# A nanobody against DevR (DosR)

The target is the transcriptional regulatory protein DevR (DosR) from Atribacteria, possibly a single domain of it: MVSTTNKTIKVFLVDDNRFFLEGLAYIIATNQQLQVVGTANNGKEALKKIGEANPNVVVTDLVLPDINGIRLAKEILNKKNDVRVIVLSIYKDPEFIKAAKKVGVFAYLYKDESVDQLNRTIIEAYRSLSIQPTKKV

The starting binder is a nanobody (VHH): QVQLQESGGGLVQAGGSLRLSCAASGTISIILIMGWYRQAPGKEREFVATIVIDGSTNYADSVKGRFTISRDNAKNTVYLQMNSLKPEDTAVYYCAVALPRDLATQYWGQGTQVTVSS

This is the structural model for those sequences.
């Protein structure tokens, strides 16, 4: 039997809290479908690394030291059409959720929710990507 | 709740070694990440090293090759072996941990003083 990879979904994580970021990366990597392909502690670093890592799904904190995560999501989505962005935050204000939807963020989740919910949302985000290319015309 | 107790600090000559320990109590759950930070007088607290429950480690560039972090999961204890100490390593060293159910909350110890004389 030819071995197939079981780490199909490439995830990139952005958060300035080192303990949270490293812990989340570890927990996500225990899922057989998910692969953490990079991490970043700020938006500028994230934009540079995402270009090389080519993730399917980016999970970003709302508050970063240089740029907010919604602005980061907008920049990512303006440059790439084969990626989904999830915001993961402690802030539950409806204004942030509305702003995230306006820029095309796939989901807005809370850090006090289970990692199982995050994993399911990542898989849903991946599935929402087209598996057949569309022509520009 | 988690409480942390650091030990092993002290005064040492440059080039010397110290081993710090930090025991966690008050938890019955698994501690996912343990680590060390330090704060010199008049400076902000800075990252030194982390160790994840699977044994993977990260180090600040300033301590790579000189410091080694390790953990004993049965005792909920993290260690920092500090070799080739420099006066620039003088600081209060803080232990920190994070739990899998609440990664956004870090628990911190009270700190232990390390002083490296020239």
């Amino acid at each position: 039997m030819v071995s197939t990879t079981n780490k199909t979904i490439k995830v990139f994580l952005v958060d300035d809290n080192r303990f949270f970021l490293e812990g989340l990366a570890y927990i996500i990597a225990t899922n057989q479908q998910l692969q953490v392909v990079g991490t970043a502690n700020n938006g500028k670093e994230a934009l540079k690394k995402i270009g090389e890592a080519n993730p399917n799904v980016v999970v970003t904190d709302l508050v970063l030291p240089d740029i907010n995560g919604i602005r980061l999501a907008k920049e990512i989505l303006n440059k790439k059409n084969d990626v989904r962005v999830i915001v993961l935050s402690i802030y539950k204000d409806p204004e942030f959720i509305k702003a995230a939807k306006k820029v095309g963020v796939f989901a807005y989740l809370y850090k006090d929710e289970s990692v199982d919910q995050l994993n399911r949302t990542i898989i849903e985000a991946y599935r929402s990507l087209s598996i057949q290319p569309t022509k520009k015309v | 709740q988690v409480q942390l107790q650091e030990s092993g600090g002290g005064l040492v000559q440059a080039g010397g070694s110290l081993r710090l320990s930090c025991a966690a109590s008050g938890t019955i759950s698994i501690i996912l990440i343990m680590g060390w930070y330090r704060q010199a007088p008049g400076k902000e607290r800075e990252f030194v090293a982390t160790i994840v429950i699977d044994g993977s480690t990260n180090y600040a560039d300033s301590v790579k090759g000189r410091f080694t972090i390790s953990r004993d999961n049965a005792k909920n204890t993290v260690y920092l072996q500090m070799n080739s100490l420099k006066p620039e390593d003088t600081a209060v060293y803080y232990c920190a941990v994070a739990l899998p159910r609440d990664l956004a909350t870090q628990y911190w110890g009270q700190g232990t003083q390390v002083t490296v004389s020239s």

The site comprises the target's helical residues R18, F19, F20, E22, G23, L24, Y26, I27 and V115, and its loop residues N17, K111 and D112. Numbering runs sequentially along each chain, without an antibody scheme.

All structures and outcomes here come from computer predictions of the interface, not from measurement. Each trial makes one or more swaps in the reference, the best binder so far.

## Around target F19

What does G35F do in CDR1? Predicted affinity falls sharply. The glycine only grazes target F19, and with phenylalanine the binder cannot be placed reliably. There is probably no room for a ring here.

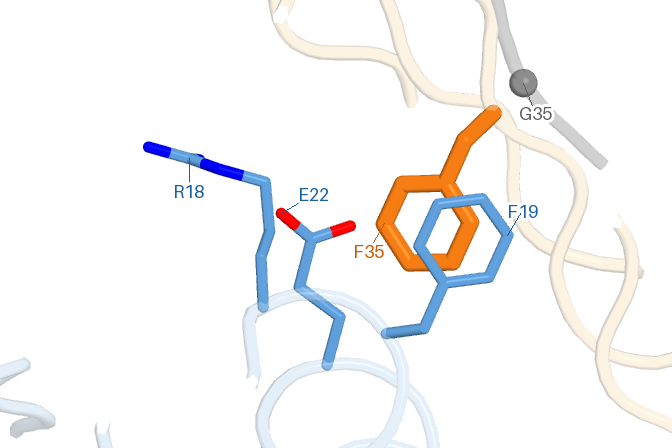
G35F laid onto the earlier pose near target R18, F19 and E22, with the old side chain gray, the new one orange and target residues blue. Throughout, dashed lines are the polar contacts of just the one model drawn; some don't hold up in repeat predictions, and the text doesn't count them.

How does V97I fare in CDR3? It ranks about level, so the reference stays. Both side chains merely brush target F19, suggesting that the extra carbon has little to do.

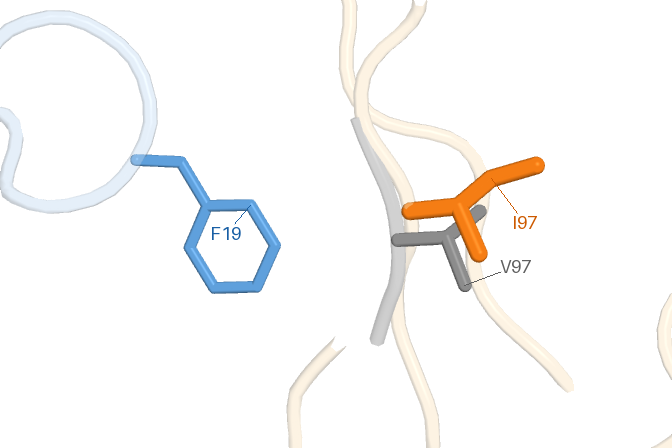
V97I beside target F19.

What follows from I33V in CDR1? Predicted affinity rises, and this becomes the reference. Isoleucine lies against target F19, E22 and G23, while valine keeps only F19. The shorter branched side chain may sit more comfortably against the helix, even though it touches less.

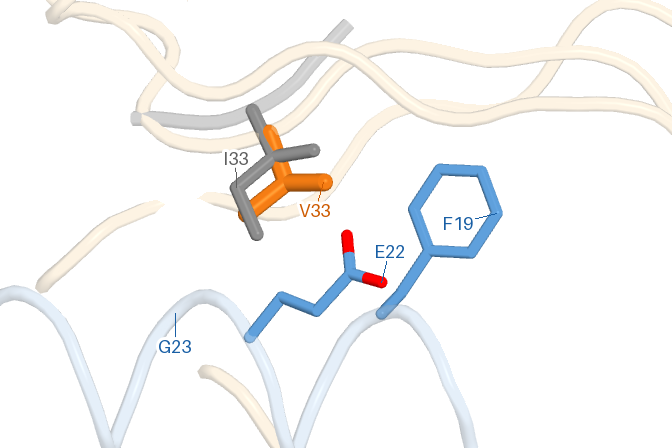
I33V with target F19, E22 and G23.

And V33Y at the same position? It ranks far lower. Valine's packing against target F19 gives way to an uncertain binding pose, probably because tyrosine is too bulky to sit so near the helix.

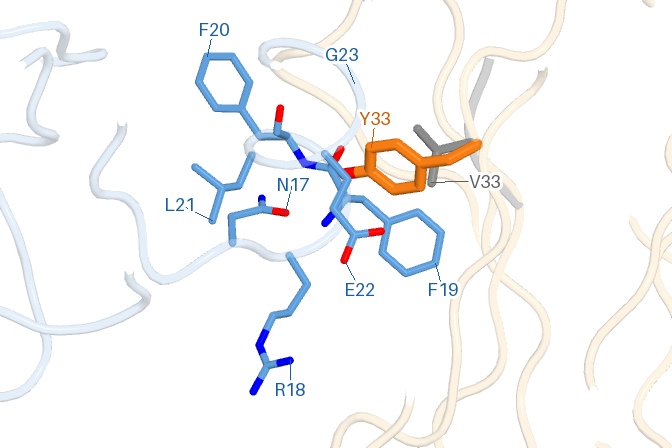
V33Y laid onto the earlier pose, near target residues N17 through G23.

## The helix face from F19 to I27

What happens with L103E in CDR3? Predicted affinity drops steeply. Leucine covers target F20, G23 and L24, whereas the glutamate variant has no dependable pose. This nonpolar patch likely offers nothing to compensate a charge removed from water.

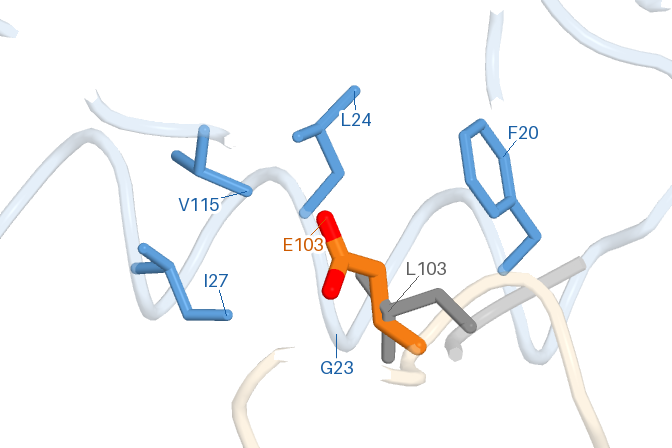
L103E with target F20, G23, L24, I27 and V115.

Where does L32Y, in CDR1, leave the design? It ranks much lower. Leucine meets target G23, Y26 and I27; tyrosine keeps the latter pair but loses G23. A flat ring may fit poorly into the hollow that a glycine leaves on a helix.

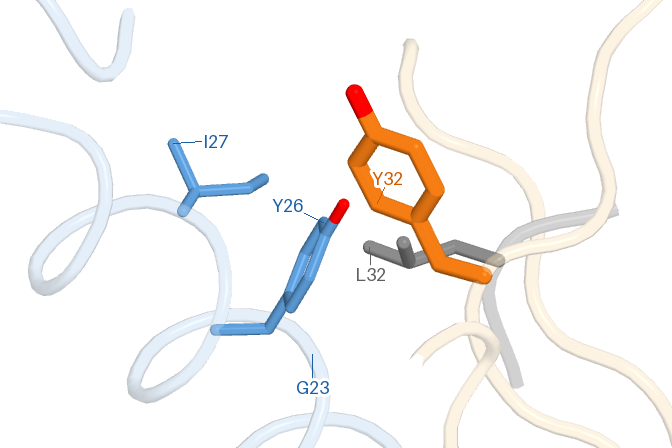
L32Y with target G23, Y26 and I27.

What comes of A98Y in CDR3? There is a large fall in predicted affinity. Alanine rests on target F19, and tyrosine reaches F20 too. Binder T50 gains contact with target E22, but binder L103 loses target G23 and L24. The ring may be pushing that leucine off its patch.

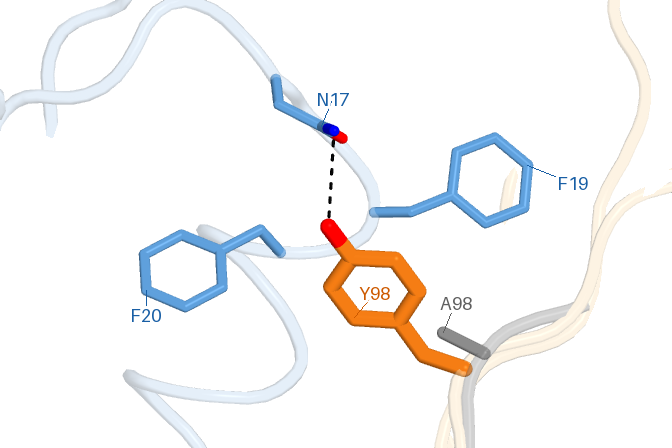
A98Y with target N17, F19 and F20.

## The margins of CDR1

How does M34Y compare? It ranks lower. Methionine and tyrosine both make only glancing contact with target F19, so contacts do not explain the loss. This position usually faces a nanobody's core, which the ring might disturb.

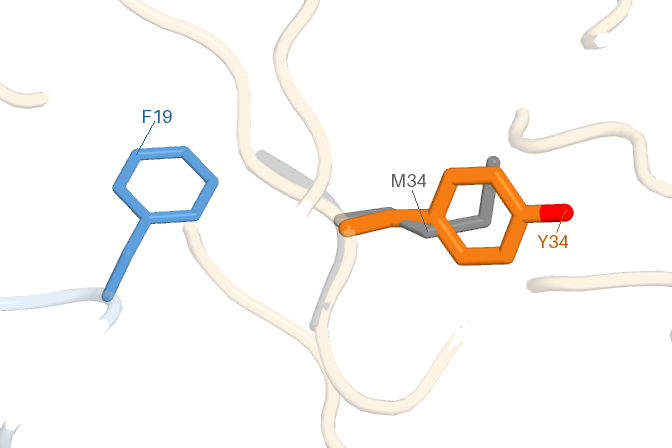
M34Y beside target F19.

What is the effect of I28F? Predicted affinity goes up, and the reference now carries F28 along with V33. Neither side chain touches the target consistently. An influence on loop shape is possible, but the contacts give no explanation.

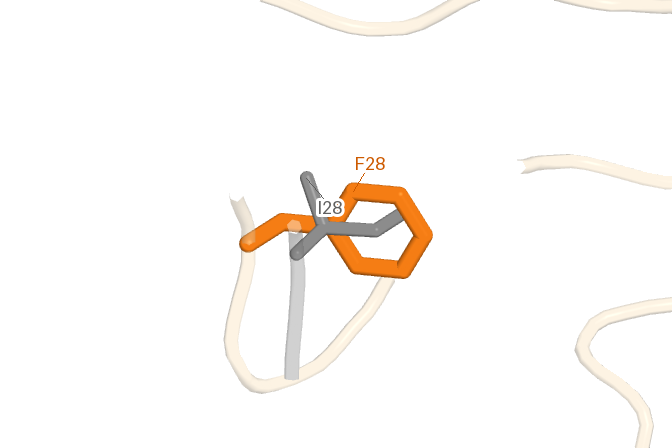
I28F, with no target residue close enough to be drawn.

## Where the CDR loops meet the helix

What does V52L bring to CDR2? Predicted affinity falls. Valine leans on target Y26, and leucine adds target E22. Binder T50 also gains a hydrogen bond to E22, and binder N58 packs against it. The added contacts do not account for the decline, though leucine may crowd the acidic side chain.

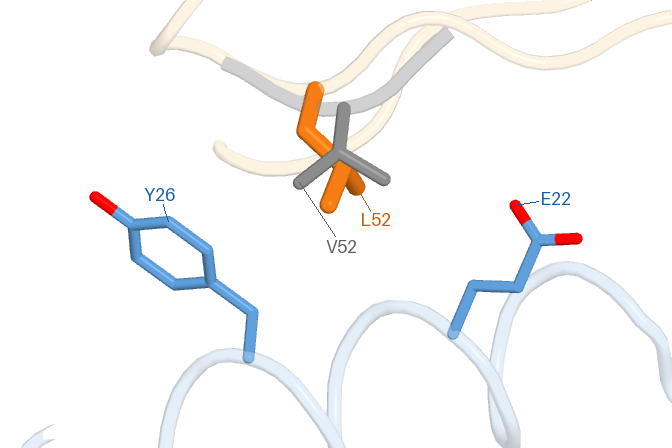
V52L with target E22 and Y26.

How do A96G and L103D fare together in CDR3? The pair ranks far lower. Glycine nearly loses alanine's contact with target F19. Aspartate keeps target F20 but gives up leucine's contacts with G23, L24 and I27. Binder V33 and T50 gain contacts with target E22, including a hydrogen bond from T50. Charge on the nonpolar patch is a plausible cause, as with L103E, but the swaps cannot be separated.

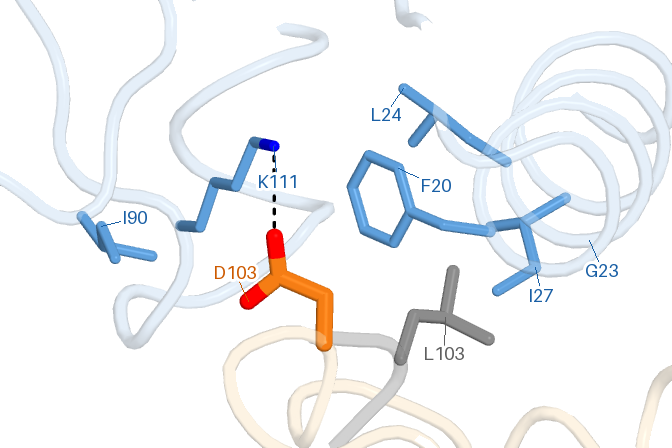
L103D with target F20, G23, L24, I27, I90 and K111.

What about V33A in CDR1 with A96L in CDR3? Predicted affinity declines. Both positions still touch target F19, but binder T50 loses F19 and binder A104 loses target F20. Binder T50 and N58 now pack against target E22, and N58 forms a hydrogen bond to target R18. Redistributing bulk around F19 may shift the binder, and either swap could be responsible.

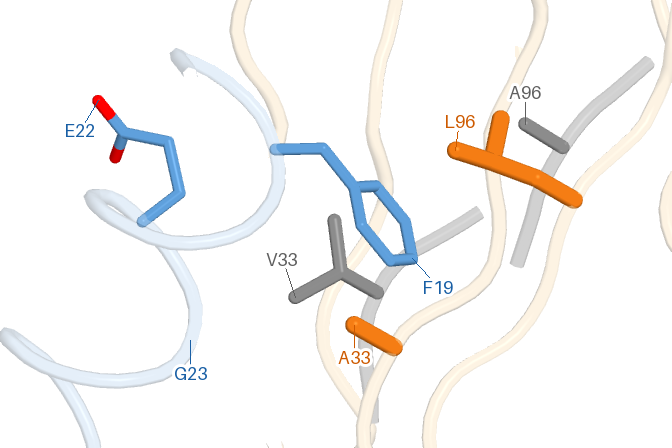
V33A and A96L with target F19, E22 and G23.

What results from L32F in CDR1 with A96Y in CDR3? The design ranks much lower. In the reference, L32 covers target G23, Y26 and I27, and A96 meets target F19. With both rings, no trustworthy pose emerges. Crowding seems likely, and would agree with L32Y, though neither swap is tested alone.

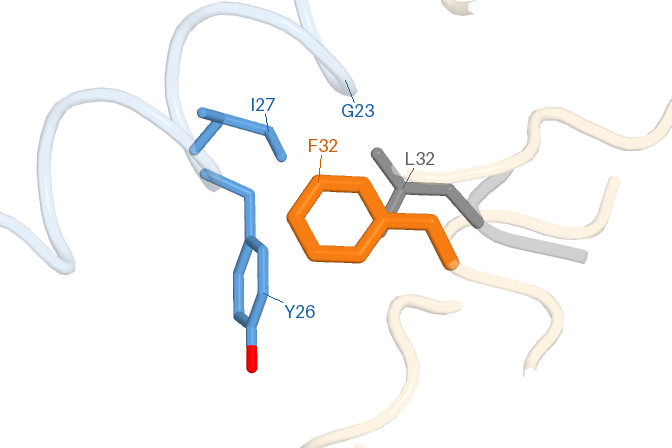
L32F with target G23, Y26 and I27.

How does the binder respond to D54L in CDR2? Predicted affinity falls a long way. Both residues pack against target Y26, so contacts leave the result unexplained. Aspartate may support the loop's turn or suit a partly water-exposed position.

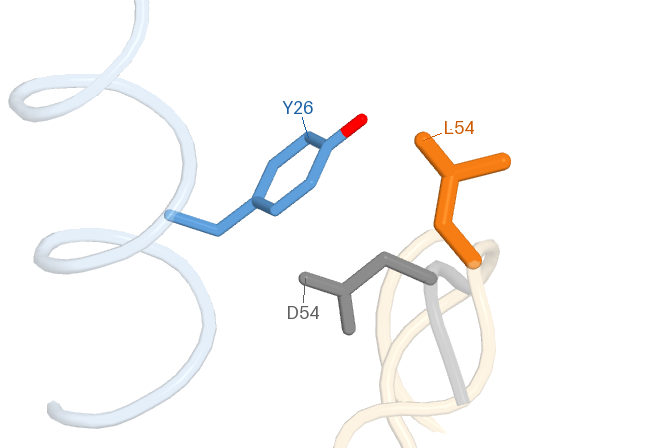
D54L beside target Y26.

What do S56T in CDR2 and A98L in CDR3 do together? They rank higher, and both enter the reference. Position 56 has no lasting target contact before or after, while leucine, like alanine, rests on target F19. Binder F47 gains F19, binder A104 trades target F20 for D112, and binder L103 loses target G23 but keeps L24. Leucine may fill space beside F19 with less disruption than tyrosine, but the credit belongs to the pair.

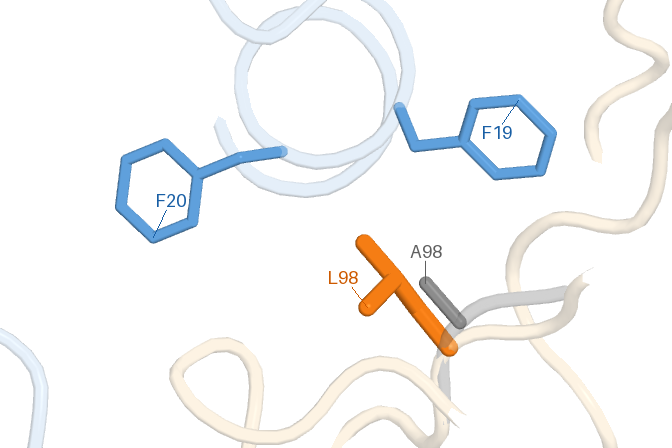
A98L with target F19 and F20.

## The whole interface

The best design carries I28F, I33V, S56T and A98L. It ranks far higher than the start, and its interface is predicted with confidence.

Its sequence is: QVQLQESGGGLVQAGGSLRLSCAASGTFSIILVMGWYRQAPGKEREFVATIVIDGTTNYADSVKGRFTISRDNAKNTVYLQMNSLKPEDTAVYYCAVLLPRDLATQYWGQGTQVTVSS

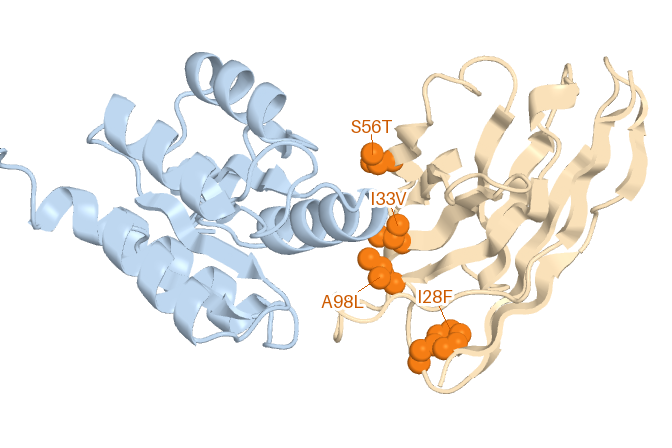
The final complex, with the target pale blue, the binder pale orange and side chains that differ from the start as orange spheres.

The predictions favor a close, largely nonpolar enclosure of target F19, formed by binder V33, Y37, F47, T50, A96, L98 and Q106. Valine is preferred at 33, glycine at 35 and alanine at 96, although 96 changes only in paired swaps. Leucine at 98 is favored in combination with T56, and phenylalanine at 28 helps without steady target contact.

Along the helix, the predictions favor leucine at binder 32, against target G23, Y26 and I27, and at binder 103, against target F20, L24 and I27. Binder V52, I53 and D54 meet target Y26, with valine and aspartate each outranking leucine. Binder N58 and Q106 supply hydrogen bonds to target E22 and N17, though neither is varied.

The predictions disfavor acidic residues at binder 103 and the aromatic rings tried at 32, 33, 34, 35 and 98, as well as the pair containing Y96. On this surface, fit appears to matter more than added contact.